# Tuning an antibody Fv against rubredoxin

The starting design is an antibody Fv that sits on a rubredoxin from Euryarchaeota, mostly through its heavy-chain loops.

Target sequence: MVKAATTAKKGSVKKKTATAGKKSATAKKEGAALMRYKCRVCGYVYSPLRGEPHNGIPAGTPFEDLPETYLCPVCGFQGKGKVGKWGFDEWRPTRYVCSMCDYIYDEKRGEPHHGIKPGTKFEDLPEDYVCPVCATDPKIVLRYGNVVKQGFSPLYE

Starting design: VH: QVQLVQSGAEVKKPGASVKVSCKASGYIFTDHYINWMRQAPGQGLEWMGWINPDSGNTKYADKFQGRVTFTLDTSISTAYMELSRLRSDDTAVYYCARSREDTRKLLYWGQGTLVTVSS VL: DVVMTQSPLSLPVTLGQPASISCRSSQSLEDAERGILLHWYLQKPGQSPQLLIYKAEDRASGVPDRFSGSGSGTDFTLKISRVEAEDVGVYYCMQAVDPPFTFGQGTKLEIK

Predicted structure:
Amino acid sequence: MVKAATTAKKGSVKKKTATAGKKSATAKKEGAALMRYKCRVCGYVYSPLRGEPHNGIPAGTPFEDLPETYLCPVCGFQGKGKVGKWGFDEWRPTRYVCSMCDYIYDEKRGEPHHGIKPGTKFEDLPEDYVCPVCATDPKIVLRYGNVVKQGFSPLYE
Amino acid sequence: QVQLVQSGAEVKKPGASVKVSCKASGYIFTDHYINWMRQAPGQGLEWMGWINPDSGNTKYADKFQGRVTFTLDTSISTAYMELSRLRSDDTAVYYCARSREDTRKLLYWGQGTLVTVSS
Amino acid sequence: DVVMTQSPLSLPVTLGQPASISCRSSQSLEDAERGILLHWYLQKPGQSPQLLIYKAEDRASGVPDRFSGSGSGTDFTLKISRVEAEDVGVYYCMQAVDPPFTFGQGTKLEIK
């Protein structure tokens, strides 16, 4: 039978704004510094963790640290013109795809029949969360086990 | 578990139409495209087109444009392929298969539906 | 239409030996947004096709690691490091860059 894993570790994102929470505020600021940005024109997603090393932008470079001359690498390739930093918005994925069966976890939809409310962020899913579609397939589960959160990838749209 | 279950085999005369169903289960029907392929006896695979169940948008291979129609009944998670003005060289096994739009890989296939067109 | 040409069309192989299948396309299968849209399928006798490799080199889940894919541009290869009896069937490459999506002619793998 399909069964969510039992080792949930949620709630680290339930940050309180307590005064002693400078460490929490710092963690949120560092997370914000690693925020992805999506080109409004072509949909390319700049990832600080990846950088663009072949364009001289090392891994770990926050978007706000990119030079003001920065251009979307995809728009030029696609003939959509020169799109600078002004053409990007903060973005995070809200849909995640299971690497095994292509099931899509959609944050807007949630999984209410598994106790996961609409609007639940993927990062907030319990540590024991498993792909619910794979979990109902004996050929997958018996041979390969369940697909855990690390087996999902963000869907770039 | 993800399944695509197709309707049974059909025998048709030239000039008739056939409508093959593909019932999806085990996933959210509107999340993935349904592709249609065919395979004549002893021959290779041929892509006929696809439909996006979320929007209803279709793409047909030019060879079939004007003769094939893809439709949906989302209330029962079912896709349909109708091929009209049948000829003997339309004899084939017809398959539905599910894909994501981005990779376009055909991960799950129906069992196939043999359509025989003969006088 | 993009023409997909497989070689060989018939491939008798001794159990336990390697096998290699070539697929060439009439145009590049590299898509700027989606990557390399070349997929490999196996159709075992009496069965529907099953996905083996997608995007030229990624194994579909559940596919043994003796299957590997490689290539770029217009030239692609599927390799089986040690052929087993269950590998018998017809192998197809498929391009998914430009509609209509098209398949190679198929390579029939048989055990000698």

All structures and binding changes here come from a computational model, and none is measured. Numbering runs sequentially along each chain and follows no antibody scheme.

The interface centres on target D102. Heavy-chain R100 and K105 form salt bridges with it, heavy-chain H32 hydrogen-bonds to its backbone, and heavy-chain L107 lies against it and target C101. Nearby, heavy-chain D31 pairs with target R109, while light-chain S61 and G62 reach target M100 and Y144, respectively.

## Round 1: heavy-chain L107R and light-chain L37N

With L107R and L37N, the binder's predicted hold on the target is essentially unchanged, so the starting design remains the running best. Position 107 in CDR-H3 trades packing against target C101 and D102 for a hydrogen bond to the backbone of target M100. Light-chain G62 loses its hydrogen bond to target Y144, and light-chain position 37 has no stable contact either way. The gain and losses may roughly cancel.

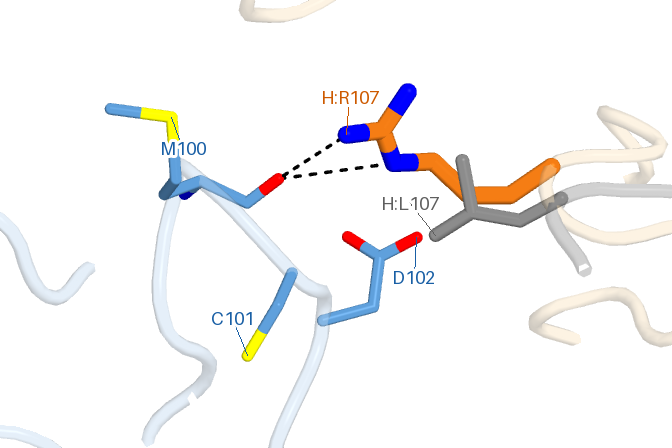
Heavy-chain L107R beside target M100, C101 and D102, with the old side chain gray, the new one orange and target residues blue. In every panel, a dashed line is a polar contact in that particular model; only those that persist from model to model count as bonds in the text.

## Round 2: heavy-chain H32F

H32F on the binder sends predicted binding far below the running best. This CDR-H1 histidine rests against target D102 and I104 and hydrogen-bonds to the former's backbone. The variant has no reliable pose to inspect, but a larger, wholly nonpolar ring plausibly fits badly beside polar backbone and a carboxylate.

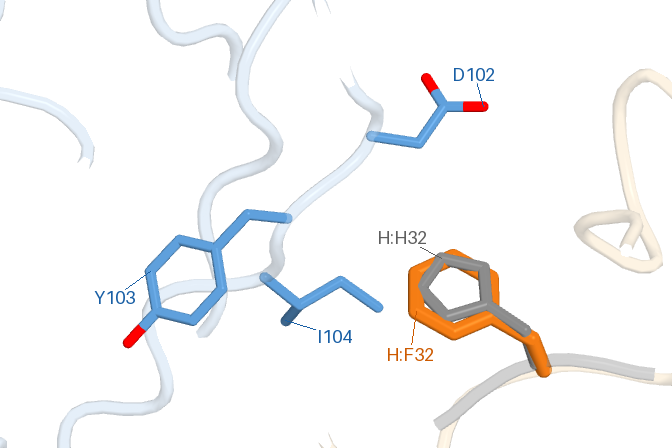
Heavy-chain H32F laid onto the earlier pose, with target D102, Y103 and I104.

## Round 3: light-chain K55G

K55G roughly retains the predicted affinity of the running best and is not carried forward. Neither lysine nor glycine at this CDR-L2 position engages the target consistently, which probably explains why removing the side chain matters so little.

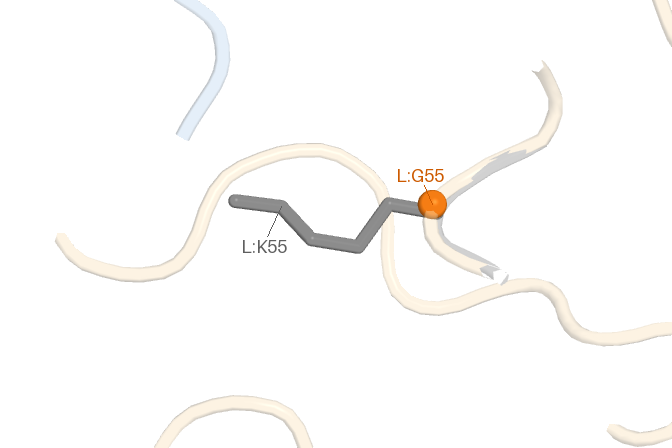
Light-chain K55G, with the old binder laid onto the new pose and no target residue close enough to draw.

## Round 4: heavy-chain K105Y and L107W

Modelled binding after K105Y and L107W deteriorates sharply. The lysine supplied a salt bridge to target D102, and the leucine fitted against target C101 and D102. The variant cannot be placed with confidence. Lost charge and aromatic crowding are both reasonable suspects, but their effects cannot be separated here.

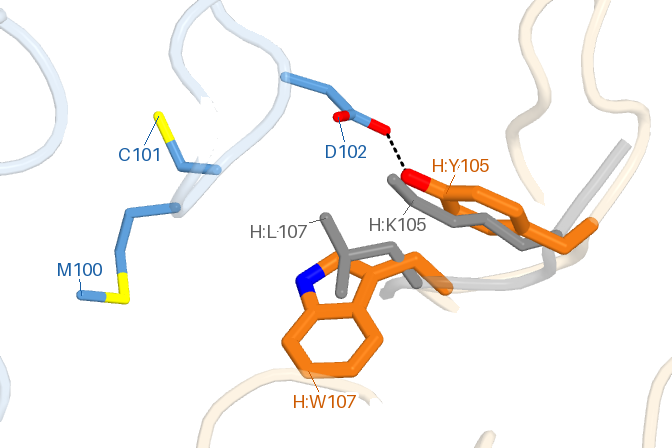
Heavy-chain K105Y and L107W near target M100, C101 and D102.

## Round 5: heavy-chain R100Y

With R100Y, the predicted hold on the target loosens greatly. The CDR-H3 arginine lies along target V97 and pairs with target D102, whereas the tyrosine variant finds no dependable pose. The charge is gone, but shape may be the issue: a rigid ring cannot bend into place as arginine can.

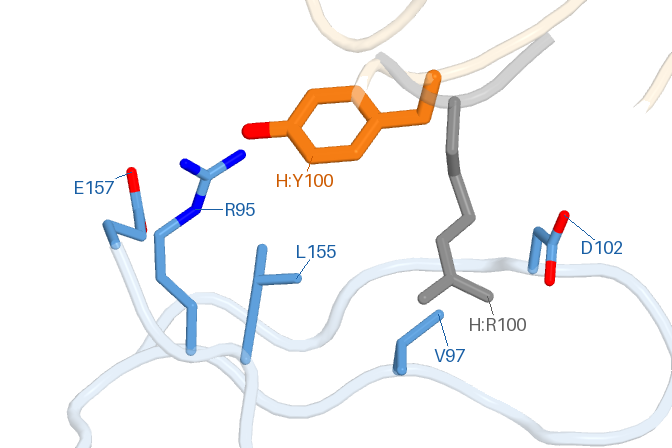
Heavy-chain R100Y laid onto the earlier pose, with target R95, V97, D102, L155 and E157.

## Round 6: light-chain P99L

P99L on the binder moves predicted binding up, and this design becomes the running best. Neither residue at this CDR-L3 position makes a lasting target contact, so the contacts do not explain the gain. Replacing proline frees the backbone and might affect how the neighbouring loops settle.

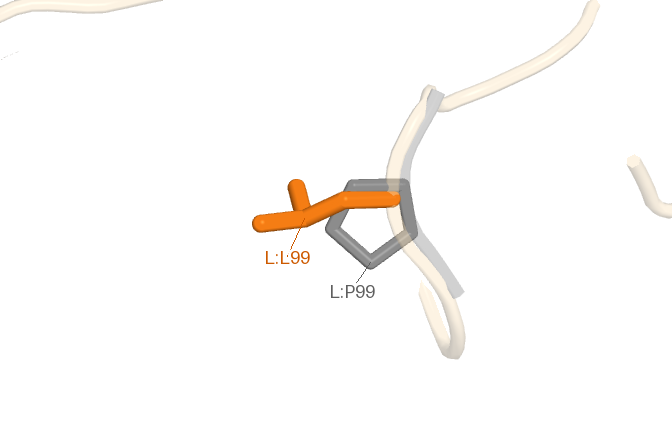
Light-chain P99L, with the old binder laid onto the new pose and no target residue near enough to show.

## Round 7: heavy-chain H32F and E101G

H32F with E101G leaves predicted affinity greatly diminished versus the running best. The histidine that met target D102 and I104 is gone, and no trustworthy pose emerges. Heavy-chain E101 had no regular target contact to lose. Since H32F alone was damaging in round 2, this says little about the glycine.

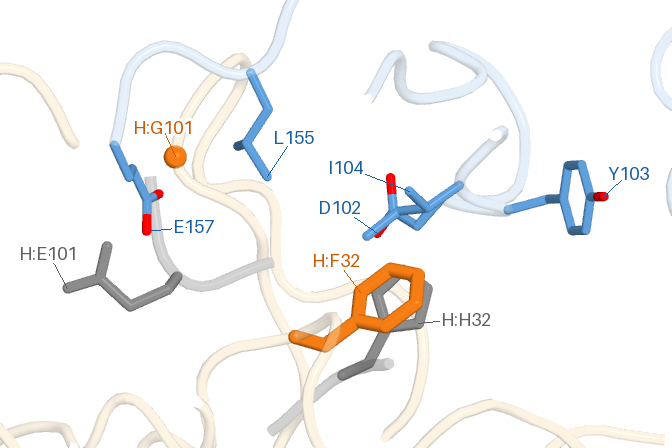
Heavy-chain H32F and E101G with target D102, Y103, I104, L155 and E157.

## Round 8: heavy-chain H32F and light-chain R59W

Computed binding after H32F and R59W falls steeply, and the variant's placement is uncertain. Light-chain R59, in CDR-L2, had no persistent partner on the target. Disturbing the histidine's fit against target D102 and I104 is probably enough to account for the drop, masking any effect of the tryptophan.

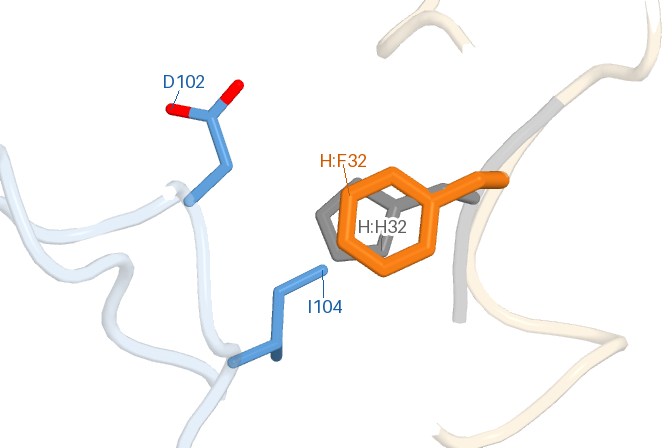
Heavy-chain H32F next to target D102 and I104.

## Round 9: heavy-chain H32F

With H32F alone, the modelled hold is much looser than that of the running best. This repeats round 2 with light-chain P99L present, and again no reliable pose results. The apparent preference for histidine beside target D102 and I104 survives that change of background.

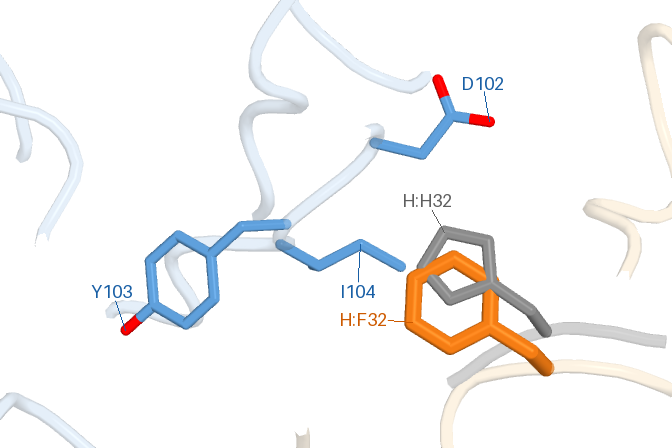
Heavy-chain H32F alongside target D102, Y103 and I104.

## Round 10: heavy-chain D31Y and R98S

D31Y and R98S on the binder take predicted binding far down. Heavy-chain D31 touched target I104 and formed a salt bridge with target R109, while heavy-chain R98 hydrogen-bonded to the backbone of target C101. The new contacts cannot be assigned with confidence. Tyrosine lacks the charge and serine lacks the reach, so either could be responsible.

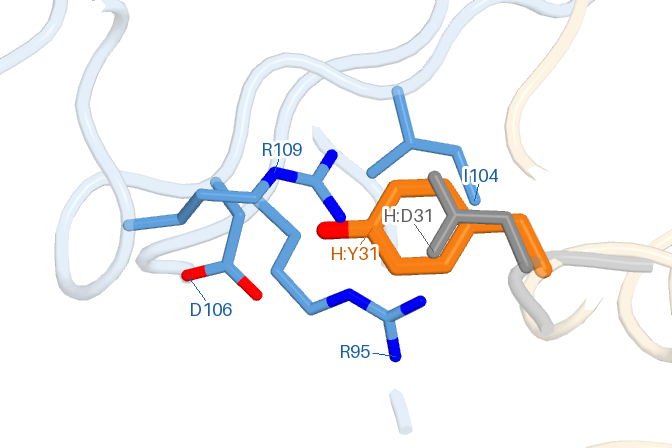
Heavy-chain D31Y laid onto the earlier pose, with target R95, I104, D106 and R109.

## Round 11: light-chain Y54K and E57D

Y54K with E57D gives lower predicted affinity than the running best. Neither position holds a steady target contact before or after, yet heavy-chain Y108 loses its packing against target C101. That suggests an indirect effect, perhaps altered support for CDR-H3.

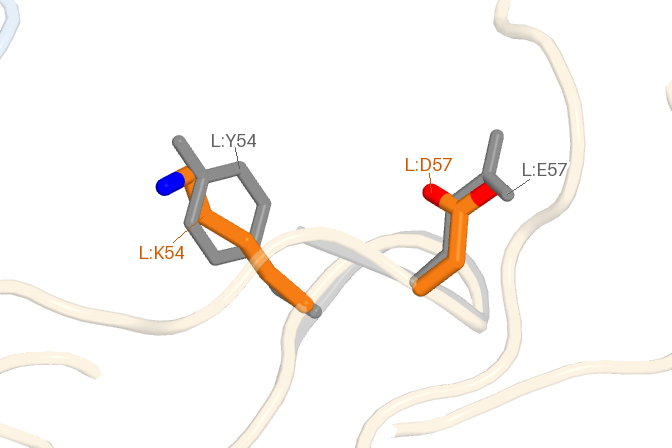
Light-chain Y54K and E57D, with the old binder laid onto the new pose and no target residue within drawing range.

## Round 12: heavy-chain R100Y and K105N

Predicted binding after R100Y and K105N deteriorates severely, with no convincing pose. Both original side chains formed salt bridges with target D102, and both replacements are neutral. R100Y was already costly alone, so the asparagine's share is unknown.

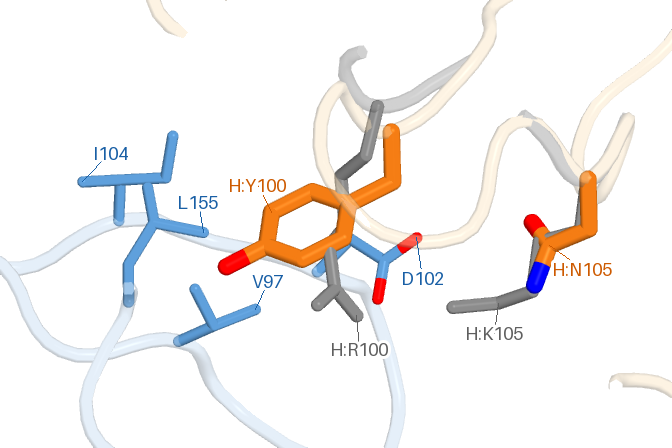
Heavy-chain R100Y and K105N laid onto the earlier pose, with target V97, D102, I104 and L155.

## Round 13: heavy-chain R100H and light-chain E57Q

With R100H and E57Q, the expected hold on the target weakens greatly. Histidine still lies against target V97 and D102, but a hydrogen bond replaces the salt bridge. Light-chain position 57 stays without a stable contact.

The pose also shifts. Heavy-chain D31 gains a salt bridge with target R95, while heavy-chain Q1 loses its hydrogen bond to target T136 and heavy-chain Y108 leaves target C101. A ring at heavy-chain position 100 may again be awkward, although E57Q could contribute.

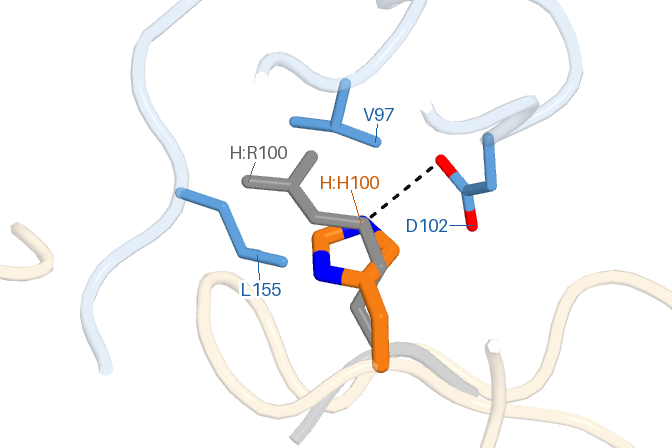
Heavy-chain R100H with target V97, D102 and L155.

## Round 14: heavy-chain D102Q

D102Q on the binder puts predicted binding far below the running best. This CDR-H3 aspartate, distinct from target D102, only grazes target L155, and the variant has no well-defined pose. So faint a contact does not explain the loss. The short acidic side chain may help shape its own loop.

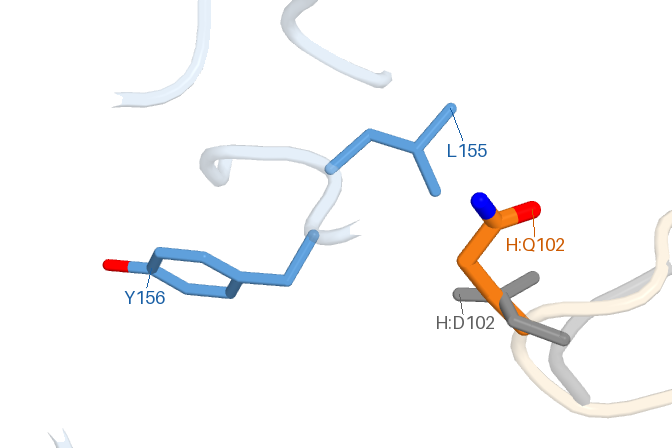
Heavy-chain D102Q laid onto the earlier pose, with target L155 and Y156.

## Round 15: heavy-chain R100T and light-chain R59W

R100T with R59W improves predicted affinity, and both join the running best. Threonine keeps the contact with target V97 but gives up the salt bridge to target D102, while the tryptophan merely brushes target K3.

The Fv shifts, bringing heavy-chain D102 against target V97. Heavy-chain D31 gains a salt bridge with target R95 but also approaches the like-charged target D106. Heavy-chain Q1 lets go of target T136 and D137, and heavy-chain Y108 of target C101. A compact threonine may allow a fit that rings do not, though neither substitution is tested alone.

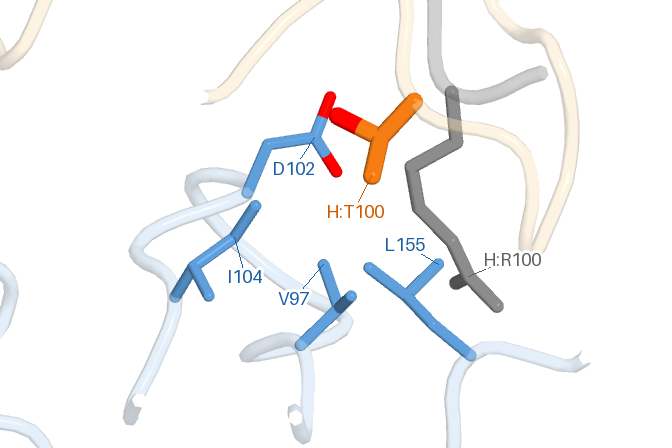
Heavy-chain R100T with target V97, D102, I104 and L155.

## Round 16: heavy-chain N57D and E101G

Modelled binding after N57D and E101G improves, and both are carried forward. Position 57 in CDR-H2 has no steady target contact in either form. The glutamate at 101 skimmed target L155, and the glycine lightly touches target L155, Y156 and E157.

The larger changes are next door. Heavy-chain T100 now packs against and hydrogen-bonds to target D102, and heavy-chain D102 hydrogen-bonds to target S153. Heavy-chain D31 leaves both target R95 and D106, and light-chain E33 comes off target L49. Glycine might relax the loop and remove repulsion near target E157, but N57D cannot be ruled out.

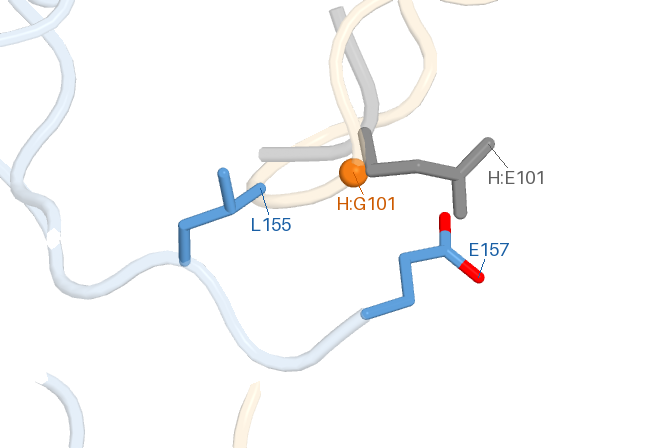
Heavy-chain E101G near target L155 and E157.

## Round 17: light-chain A32D and W59E

With A32D and W59E, the predicted hold loosens, so the running best stands. The CDR-L1 alanine nestled against target L49 and R50, whereas aspartate scarcely reaches R50. Light-chain W59 had no steady contact, while E59 forms a salt bridge with target R143, as does light-chain D65.

Target R50 swaps its salt bridge from light-chain D31 to E33. Heavy-chain T100 loses its hydrogen bond to target D102, heavy-chain R104 loses its salt bridge with target E157, and heavy-chain D31 again nears target D106. These disruptions seem to outweigh the new charge pairs.

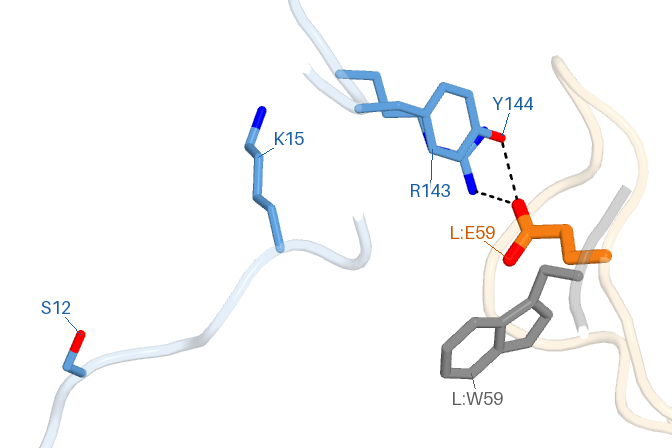
Light-chain W59E with target S12, K15, R143 and Y144.

## The final design and what the target wants

The overall best comes from round 16. It carries heavy-chain N57D, R100T and E101G with light-chain R59W and P99L, and is predicted to bind far better than the start, through a confidently modelled interface.

Final design: VH: QVQLVQSGAEVKKPGASVKVSCKASGYIFTDHYINWMRQAPGQGLEWMGWINPDSGDTKYADKFQGRVTFTLDTSISTAYMELSRLRSDDTAVYYCARSTGDTRKLLYWGQGTLVTVSS VL: DVVMTQSPLSLPVTLGQPASISCRSSQSLEDAERGILLHWYLQKPGQSPQLLIYKAEDWASGVPDRFSGSGSGTDFTLKISRVEAEDVGVYYCMQAVDLPFTFGQGTKLEIK

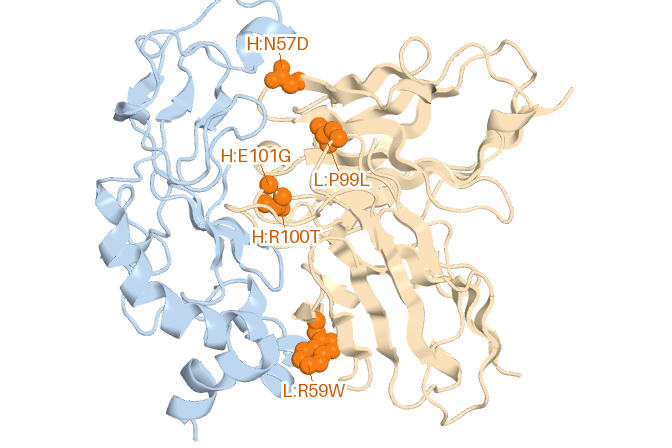
The whole final complex, with the target pale blue, the binder pale orange and side chains that differ from the start as orange spheres.

The predictions favor a close, partly polar fit around target V97, C101, D102 and I104. On the heavy chain, that means histidine at 32, a small hydrogen-bonding threonine at 100, lysine at 105 to pair with target D102, and leucine at 107 for packing. Heavy-chain glycine at 101 accompanies the best fit, and heavy-chain aspartates at 31 and 102 meet target R109 and S153, respectively.

Around that core, the favored design pairs heavy-chain R104 and light-chain R34 with target E157, and light-chain D31 and E33 with target R50 and R36. Light-chain A32 stays small and nonpolar against target L49.

The predictions disfavor phenylalanine at heavy-chain 32, rings at heavy-chain 100 and glutamine at heavy-chain 102, as well as aromatics placed together at heavy-chain 105 and 107. They also favor preserving the central fit over adding salt bridges at the edge.